The target is an HPr family phosphocarrier protein from Bacillales.

Target sequence: MLSHTETMVRIVQEANEFQSSIVLKYNNKFIDAKSLLGLYTTMSDSEEYELHVNGTDAAEATKAMVQVFEKYGLRVKVAAS

Starting binder sequence: SPALKEIIDFFKENPEILTDNLIKELILQAPGITEAQKKRYFKALKELMKQGRRKDVIRILDAANDGEDVDELIKEAKASN

All structures and binding effects here are computed predictions, not measurements.

The first variant is E13D/L22V/E25F. Binder E13 has no steady contact, L22 rests on target V12 and L36, and E25 lies against target S35 and L36, hydrogen-bonding to S35 and the backbone of L36 and L37. Modelled with the target, the variant is seemingly a weaker binder than the starting design, which remains the baseline. No reliable pose emerges. Phenylalanine cannot make glutamate's hydrogen bonds, though the other edits may contribute.

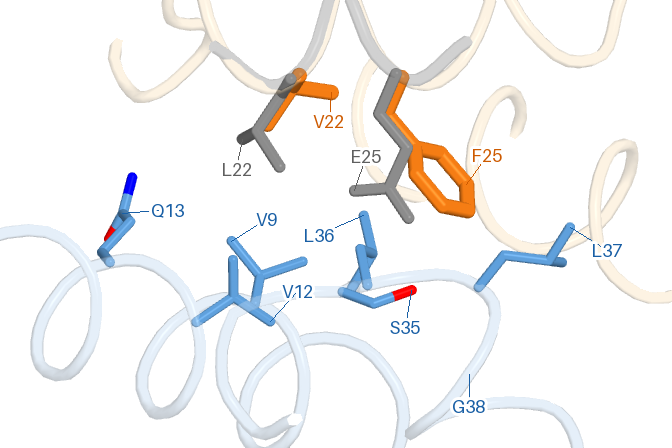
E25F and L22V, laid onto the earlier design's pose near target V12 and S35–L37, with old side chains gray, new ones orange and target residues blue. In every panel, a dashed line is a polar contact in that particular model; the text goes by what most predictions agree on, which may be fewer bonds.

E6S/E13R/E25V changes the same E25 and E13, along with binder E6, which packs against and hydrogen-bonds to target Y40. Predicted binding is diminished, and the placement is again uncertain. Valine offers no side-chain hydrogen bonds and serine may fall short of Y40, so either could be responsible.

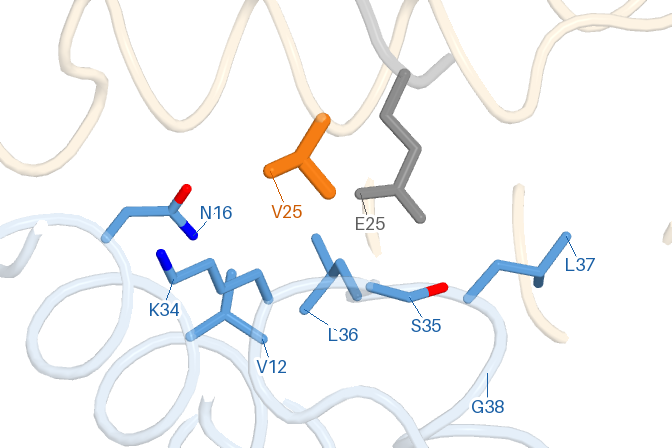
E25V beside target K34–G38.

I58L alters a residue in the binder's fourth helix with no steady target contact. Predicted affinity shows no real departure from the baseline, and the edit is not kept. L58 also stays off the interface, and a new contact between binder I7 and target L37 brings no evident benefit.

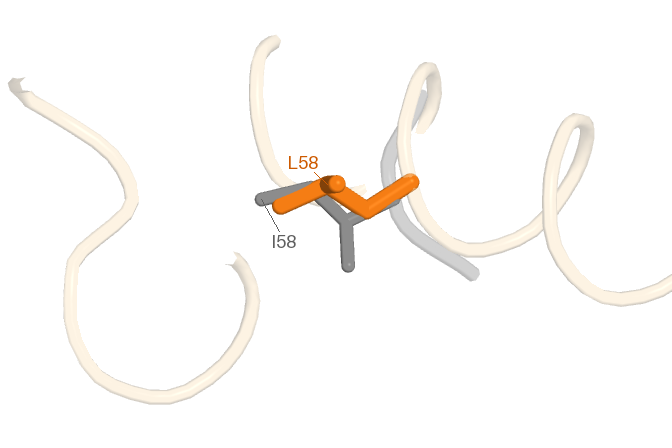
I58L, with no target residue close enough to draw.

E6S/E25M replaces the binder glutamates that hydrogen-bond to target Y40 and S35–L37. With these edits installed, the binder is expected to be inferior. It finds no dependable pose. Methionine has glutamate's reach without its carboxylate, suggesting that length is insufficient, although E6S confounds the comparison.

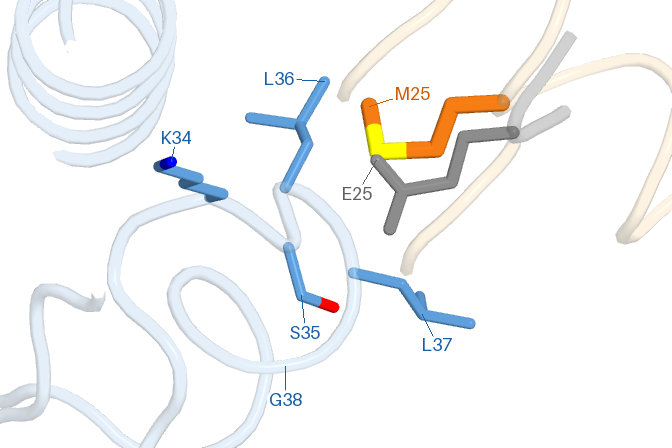
E25M near target S35, L36 and L37.

I17M edits a binder loop residue that packs on target R10 and makes a backbone hydrogen bond to target Q13. The modelled variant appears to bind more strongly and becomes the baseline. M17 retains those contacts and adds target E6 and V9, while binder I7 picks up target L37. The longer, flexible side chain probably covers more of the target helix.

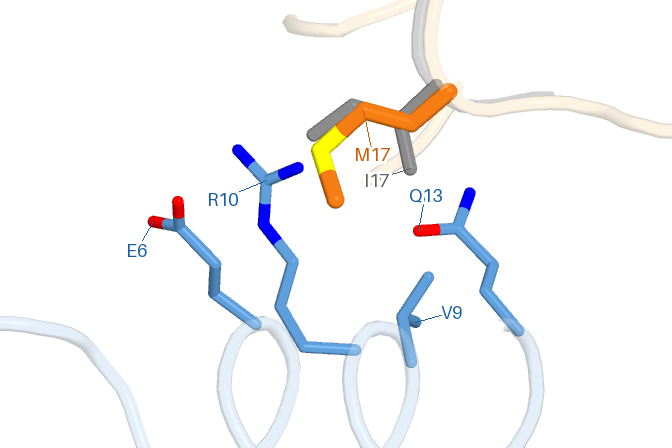
I17M among target E6, V9, R10 and Q13.

L4K/F10N changes the binder's first helix, where L4 touches target L37 and F10 covers target T5, E6 and V9. Predicted binding is greatly diminished, with no trustworthy pose. Both edits put polar groups where hydrophobic ones packed, and their effects cannot be separated here.

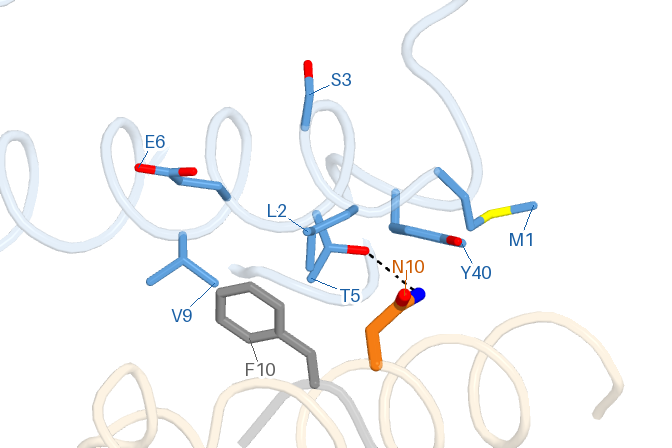
F10N near target T5, E6 and V9.

F10W/E25N/N65H alters binder F10, on target T5, E6 and V9; E25, bonded to target S35–L37; and N65, which has no steady contact. Computed affinity is about level, so the baseline stands. W10 keeps phenylalanine's partners, while N25 bonds to the backbone of target K34 and L36 instead. Binder I22's predecessor L22 packs on target V12 and Q13, but binder I7, F11 and M17 lose target L37, L36 and E6, respectively. Gains and losses may cancel.

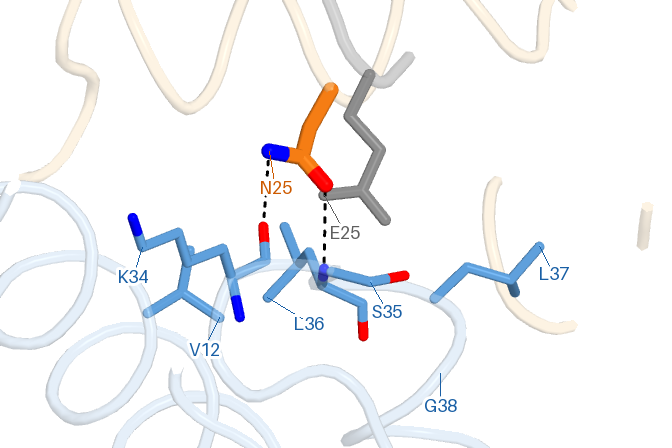
E25N beside target K34–L37.

N21D/I23V/Q29N lies in the binder's second helix, where N21 touches target N16, I23 has no steady contact and Q29 packs on target L37. The result is predicted to be a superior binder, and all three edits join the baseline. D21 still meets N16, V23 stays clear of the target, and N29 only grazes L37. These contacts do not explain the gain.

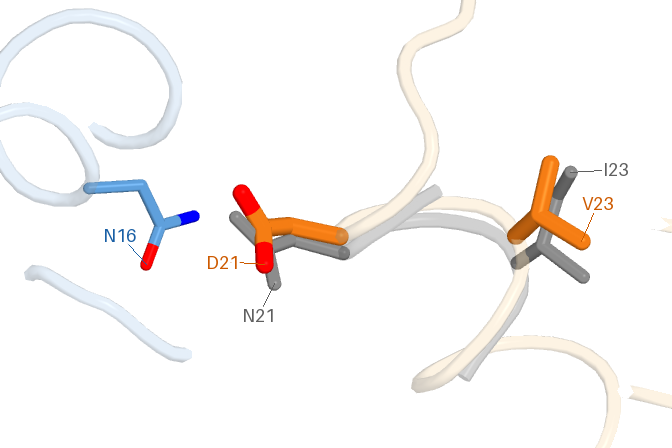
N21D and I23V, with target N16.

E25N now comes alone, replacing the binder carboxylate that engages target S35 and the L36 and L37 backbone. In the model it seems a weaker binder and is dropped. N25 bonds to the K34 and L36 backbone but gives up S35 and L37, and binder M17 loses target E6. Glutamate's length and charge probably suit these backbone NH groups better; the earlier level result may reflect compensation by the accompanying edits.

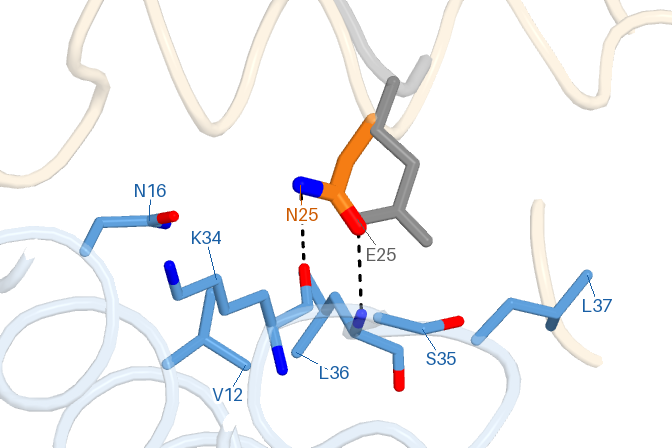
E25N near target K34, S35, L36 and L37.

F11L/D21E/E25Q changes binder F11, on target V9 and L36; D21, on target N16; and E25, at target S35–L37. Predicted binding falls. L11 has no steady contact, E21 still touches N16, and Q25 bonds to the K34 and L36 backbone as asparagine did. Losing either the aromatic ring or the carboxylate could account for the decline.

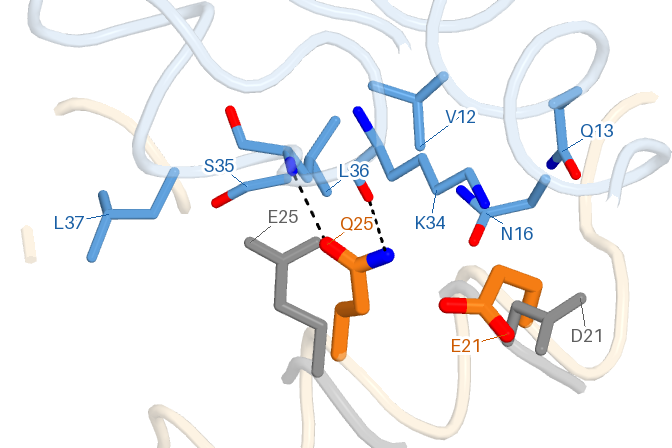
E25Q and D21E near target N16 and K34–L37.

A3K/F11M replaces binder A3, against target Y40, and F11, against target V9 and L36. Computed affinity drops far below the baseline, and no convincing pose is found. Lysine may crowd Y40, or methionine may fill the ring's space poorly.

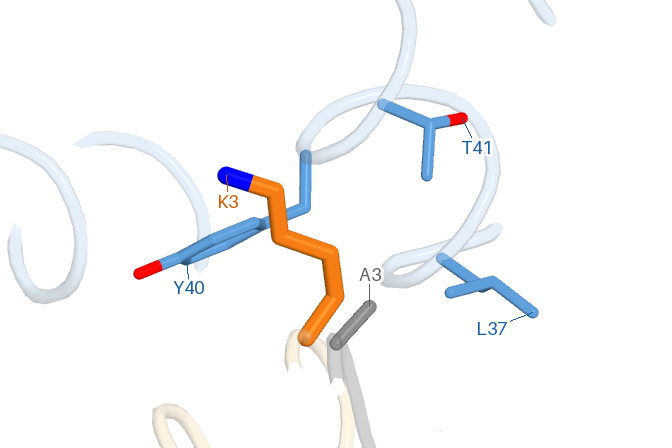
A3K near target L37, Y40 and T41.

M17Q edits the binder methionine lying across target E6, V9 and R10. With glutamine there, the binder is expected to prove inferior. Only the backbone hydrogen bond to target Q13 survives. The two side chains are similar in length, so the packing likely depends on hydrophobic character.

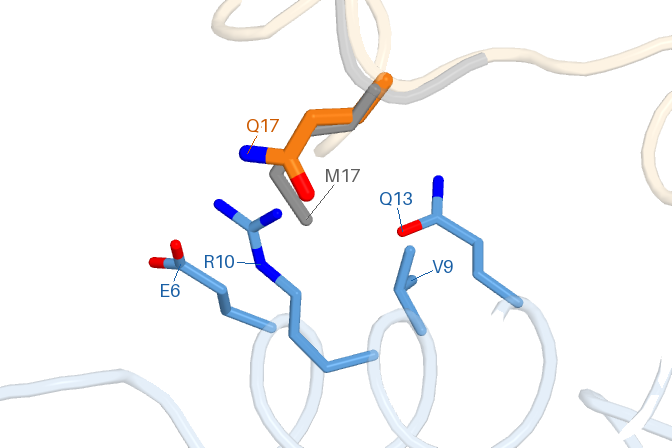
M17Q with target E6, V9, R10 and Q13.

L4W/T19F/E25N changes binder L4, on target L37; T19, which brushes target Q13; and E25, bonded to target S35–L37. The modelled variant looks much weaker and has no reliable pose. E25N was unfavorable alone, and the bulky new rings may compound its cost.

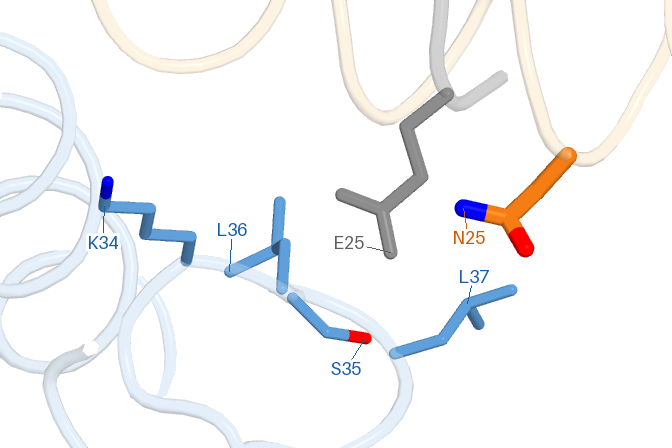
E25N, laid onto the earlier design's pose near target K34–L37.

L4W/E6L/M17W replaces binder L4, on target L37; E6, bonded to target Y40; and M17, on target E6, V9 and R10. Predicted binding is sharply reduced. W4 scarcely reaches L37 and L6 packs on Y40 without a hydrogen bond, while W17 keeps methionine's contacts and binder E25 gains packing on L37. The losses in the first helix are plausible causes, though none is isolated.

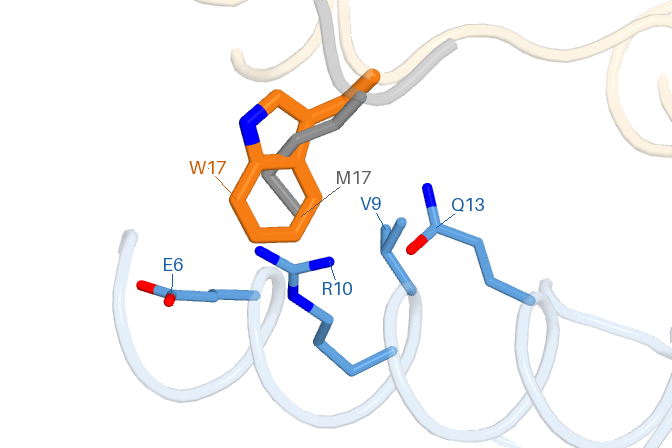
M17W against target E6, V9, R10 and Q13.

F10T changes the binder ring that spans target T5, E6 and V9. Predicted affinity declines from the baseline. T10 reaches only T5, and a new hydrogen bond from binder N14 to target E6 does not make up the difference. Since tryptophan preserved the packing, this site probably needs a broad side chain.

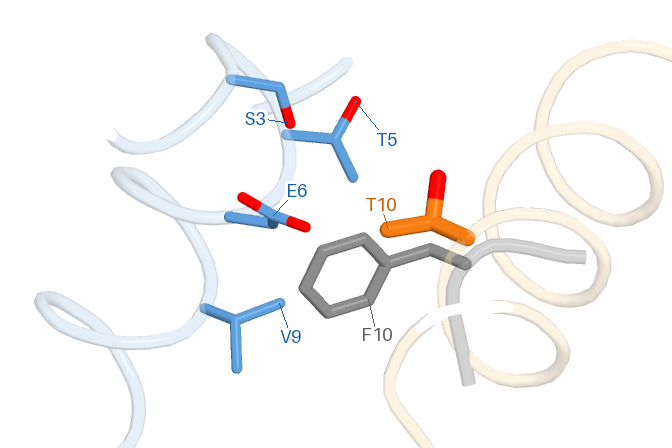
F10T near target T5, E6 and V9.

E6D/L22I edits binder E6, bonded to target Y40, and L22, packed on target V12 and L36. With both installed, the binder is predicted to be superior and becomes the baseline. D6 keeps the packing and hydrogen bond to Y40, while I22 touches only V12. The shorter acid might hold its bond with less flexibility, but the contacts reveal no clear cause, and neither edit can be credited alone.

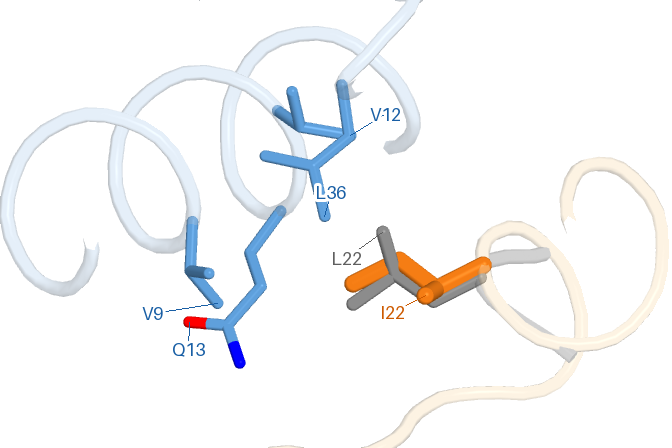
L22I near target V9, V12, Q13 and L36.

L4R replaces the binder leucine on target L37. The modelled variant seems about the same as a binder and is not adopted. R4 still packs on L37, presumably through its aliphatic stem, and binder I22 gains target L36. Positive charge is thus tolerated here, which points toward F10N as the likelier problem in L4K/F10N.

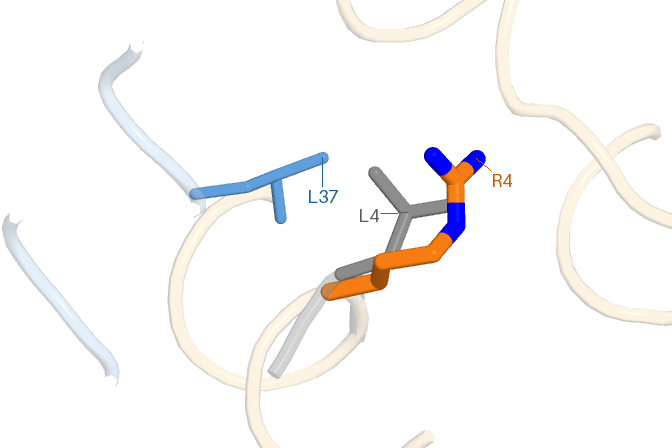
L4R beside target L37.

I7Q/D21E changes binder I7, nestled among target L36, L37 and Y40, and D21, on target N16. Predicted binding is greatly diminished. Q7 retains only L36, E21 stays on N16, and binder T19 and E25 lose packing on target Q13 and L36, respectively. An amide in this hydrophobic patch is the likelier cause, although D21E is never tested alone.

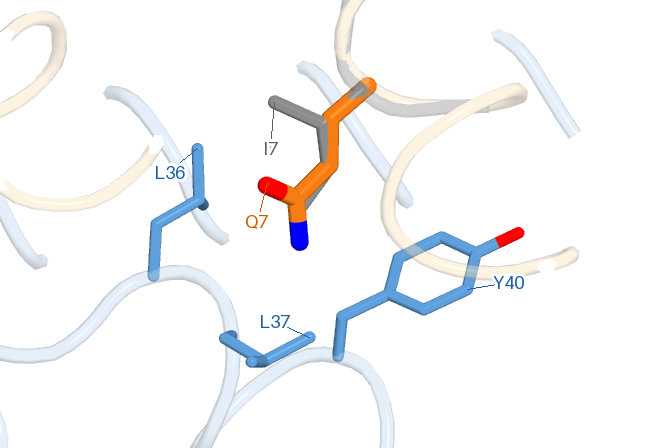
I7Q among target L36, L37 and Y40.

I22Y/E25N replaces binder I22, on target V12, and E25, which packs on and bonds to target S35–L37. Computed affinity falls far below the baseline, with no credible pose. Tyrosine may be too large for the space by V12, adding to the cost already seen for E25N.

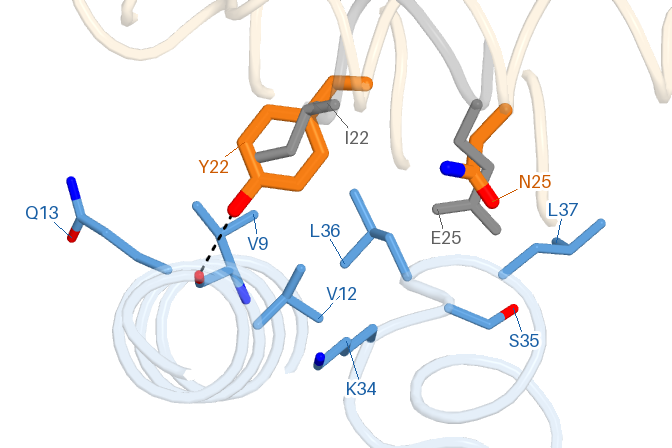
E25N and I22Y near target V12 and K34–L37.

The best design overall is the E6D/L22I variant, carrying E6D/I17M/N21D/L22I/I23V/Q29N relative to the start. It is predicted to bind far better than the starting design, with a confidently modelled interface.

Final binder sequence: SPALKDIIDFFKENPEMLTDDIVKELILNAPGITEAQKKRYFKALKELMKQGRRKDVIRILDAANDGEDVDELIKEAKASN

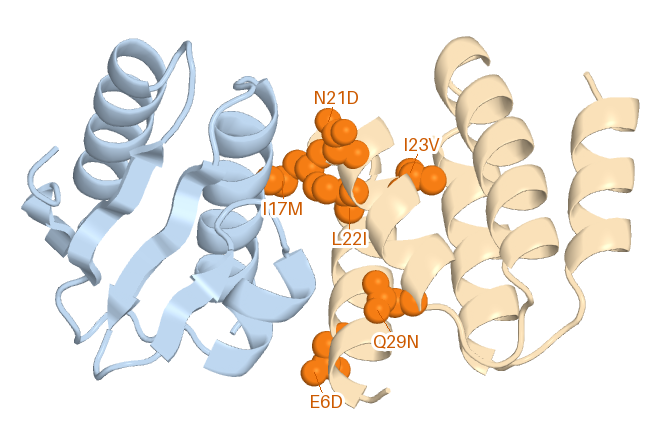
The final complex, with the target pale blue, the binder pale orange and side chains that differ from the start as orange spheres.

The predictions favor hydrophobic coverage of two target helices, anchored by acidic side chains. On the helix carrying target V9, they favor a broad aromatic at binder position 10, methionine at 17 and a compact aliphatic residue such as isoleucine at 22, with F11 bridging across to target L36. On the helix carrying target L36, L37 and Y40, they favor binder I7, probably a small residue at 3, and an acid at 6 that hydrogen-bonds to Y40. Glutamate at binder 25 engages target S35 and the adjacent backbone, and no variant replacing it improves predicted binding.

Binder position 4 accepts leucine or arginine, while D21, V23 and N29 are supported only as a group. The clearest things to avoid are a small residue at binder 10 and an amide at 17 or 25. On the weaker evidence of combined edits, the predictions also disfavor a polar residue at 7, loss of the ring at 11, lysine at 3, and large aromatics at 4 or 22.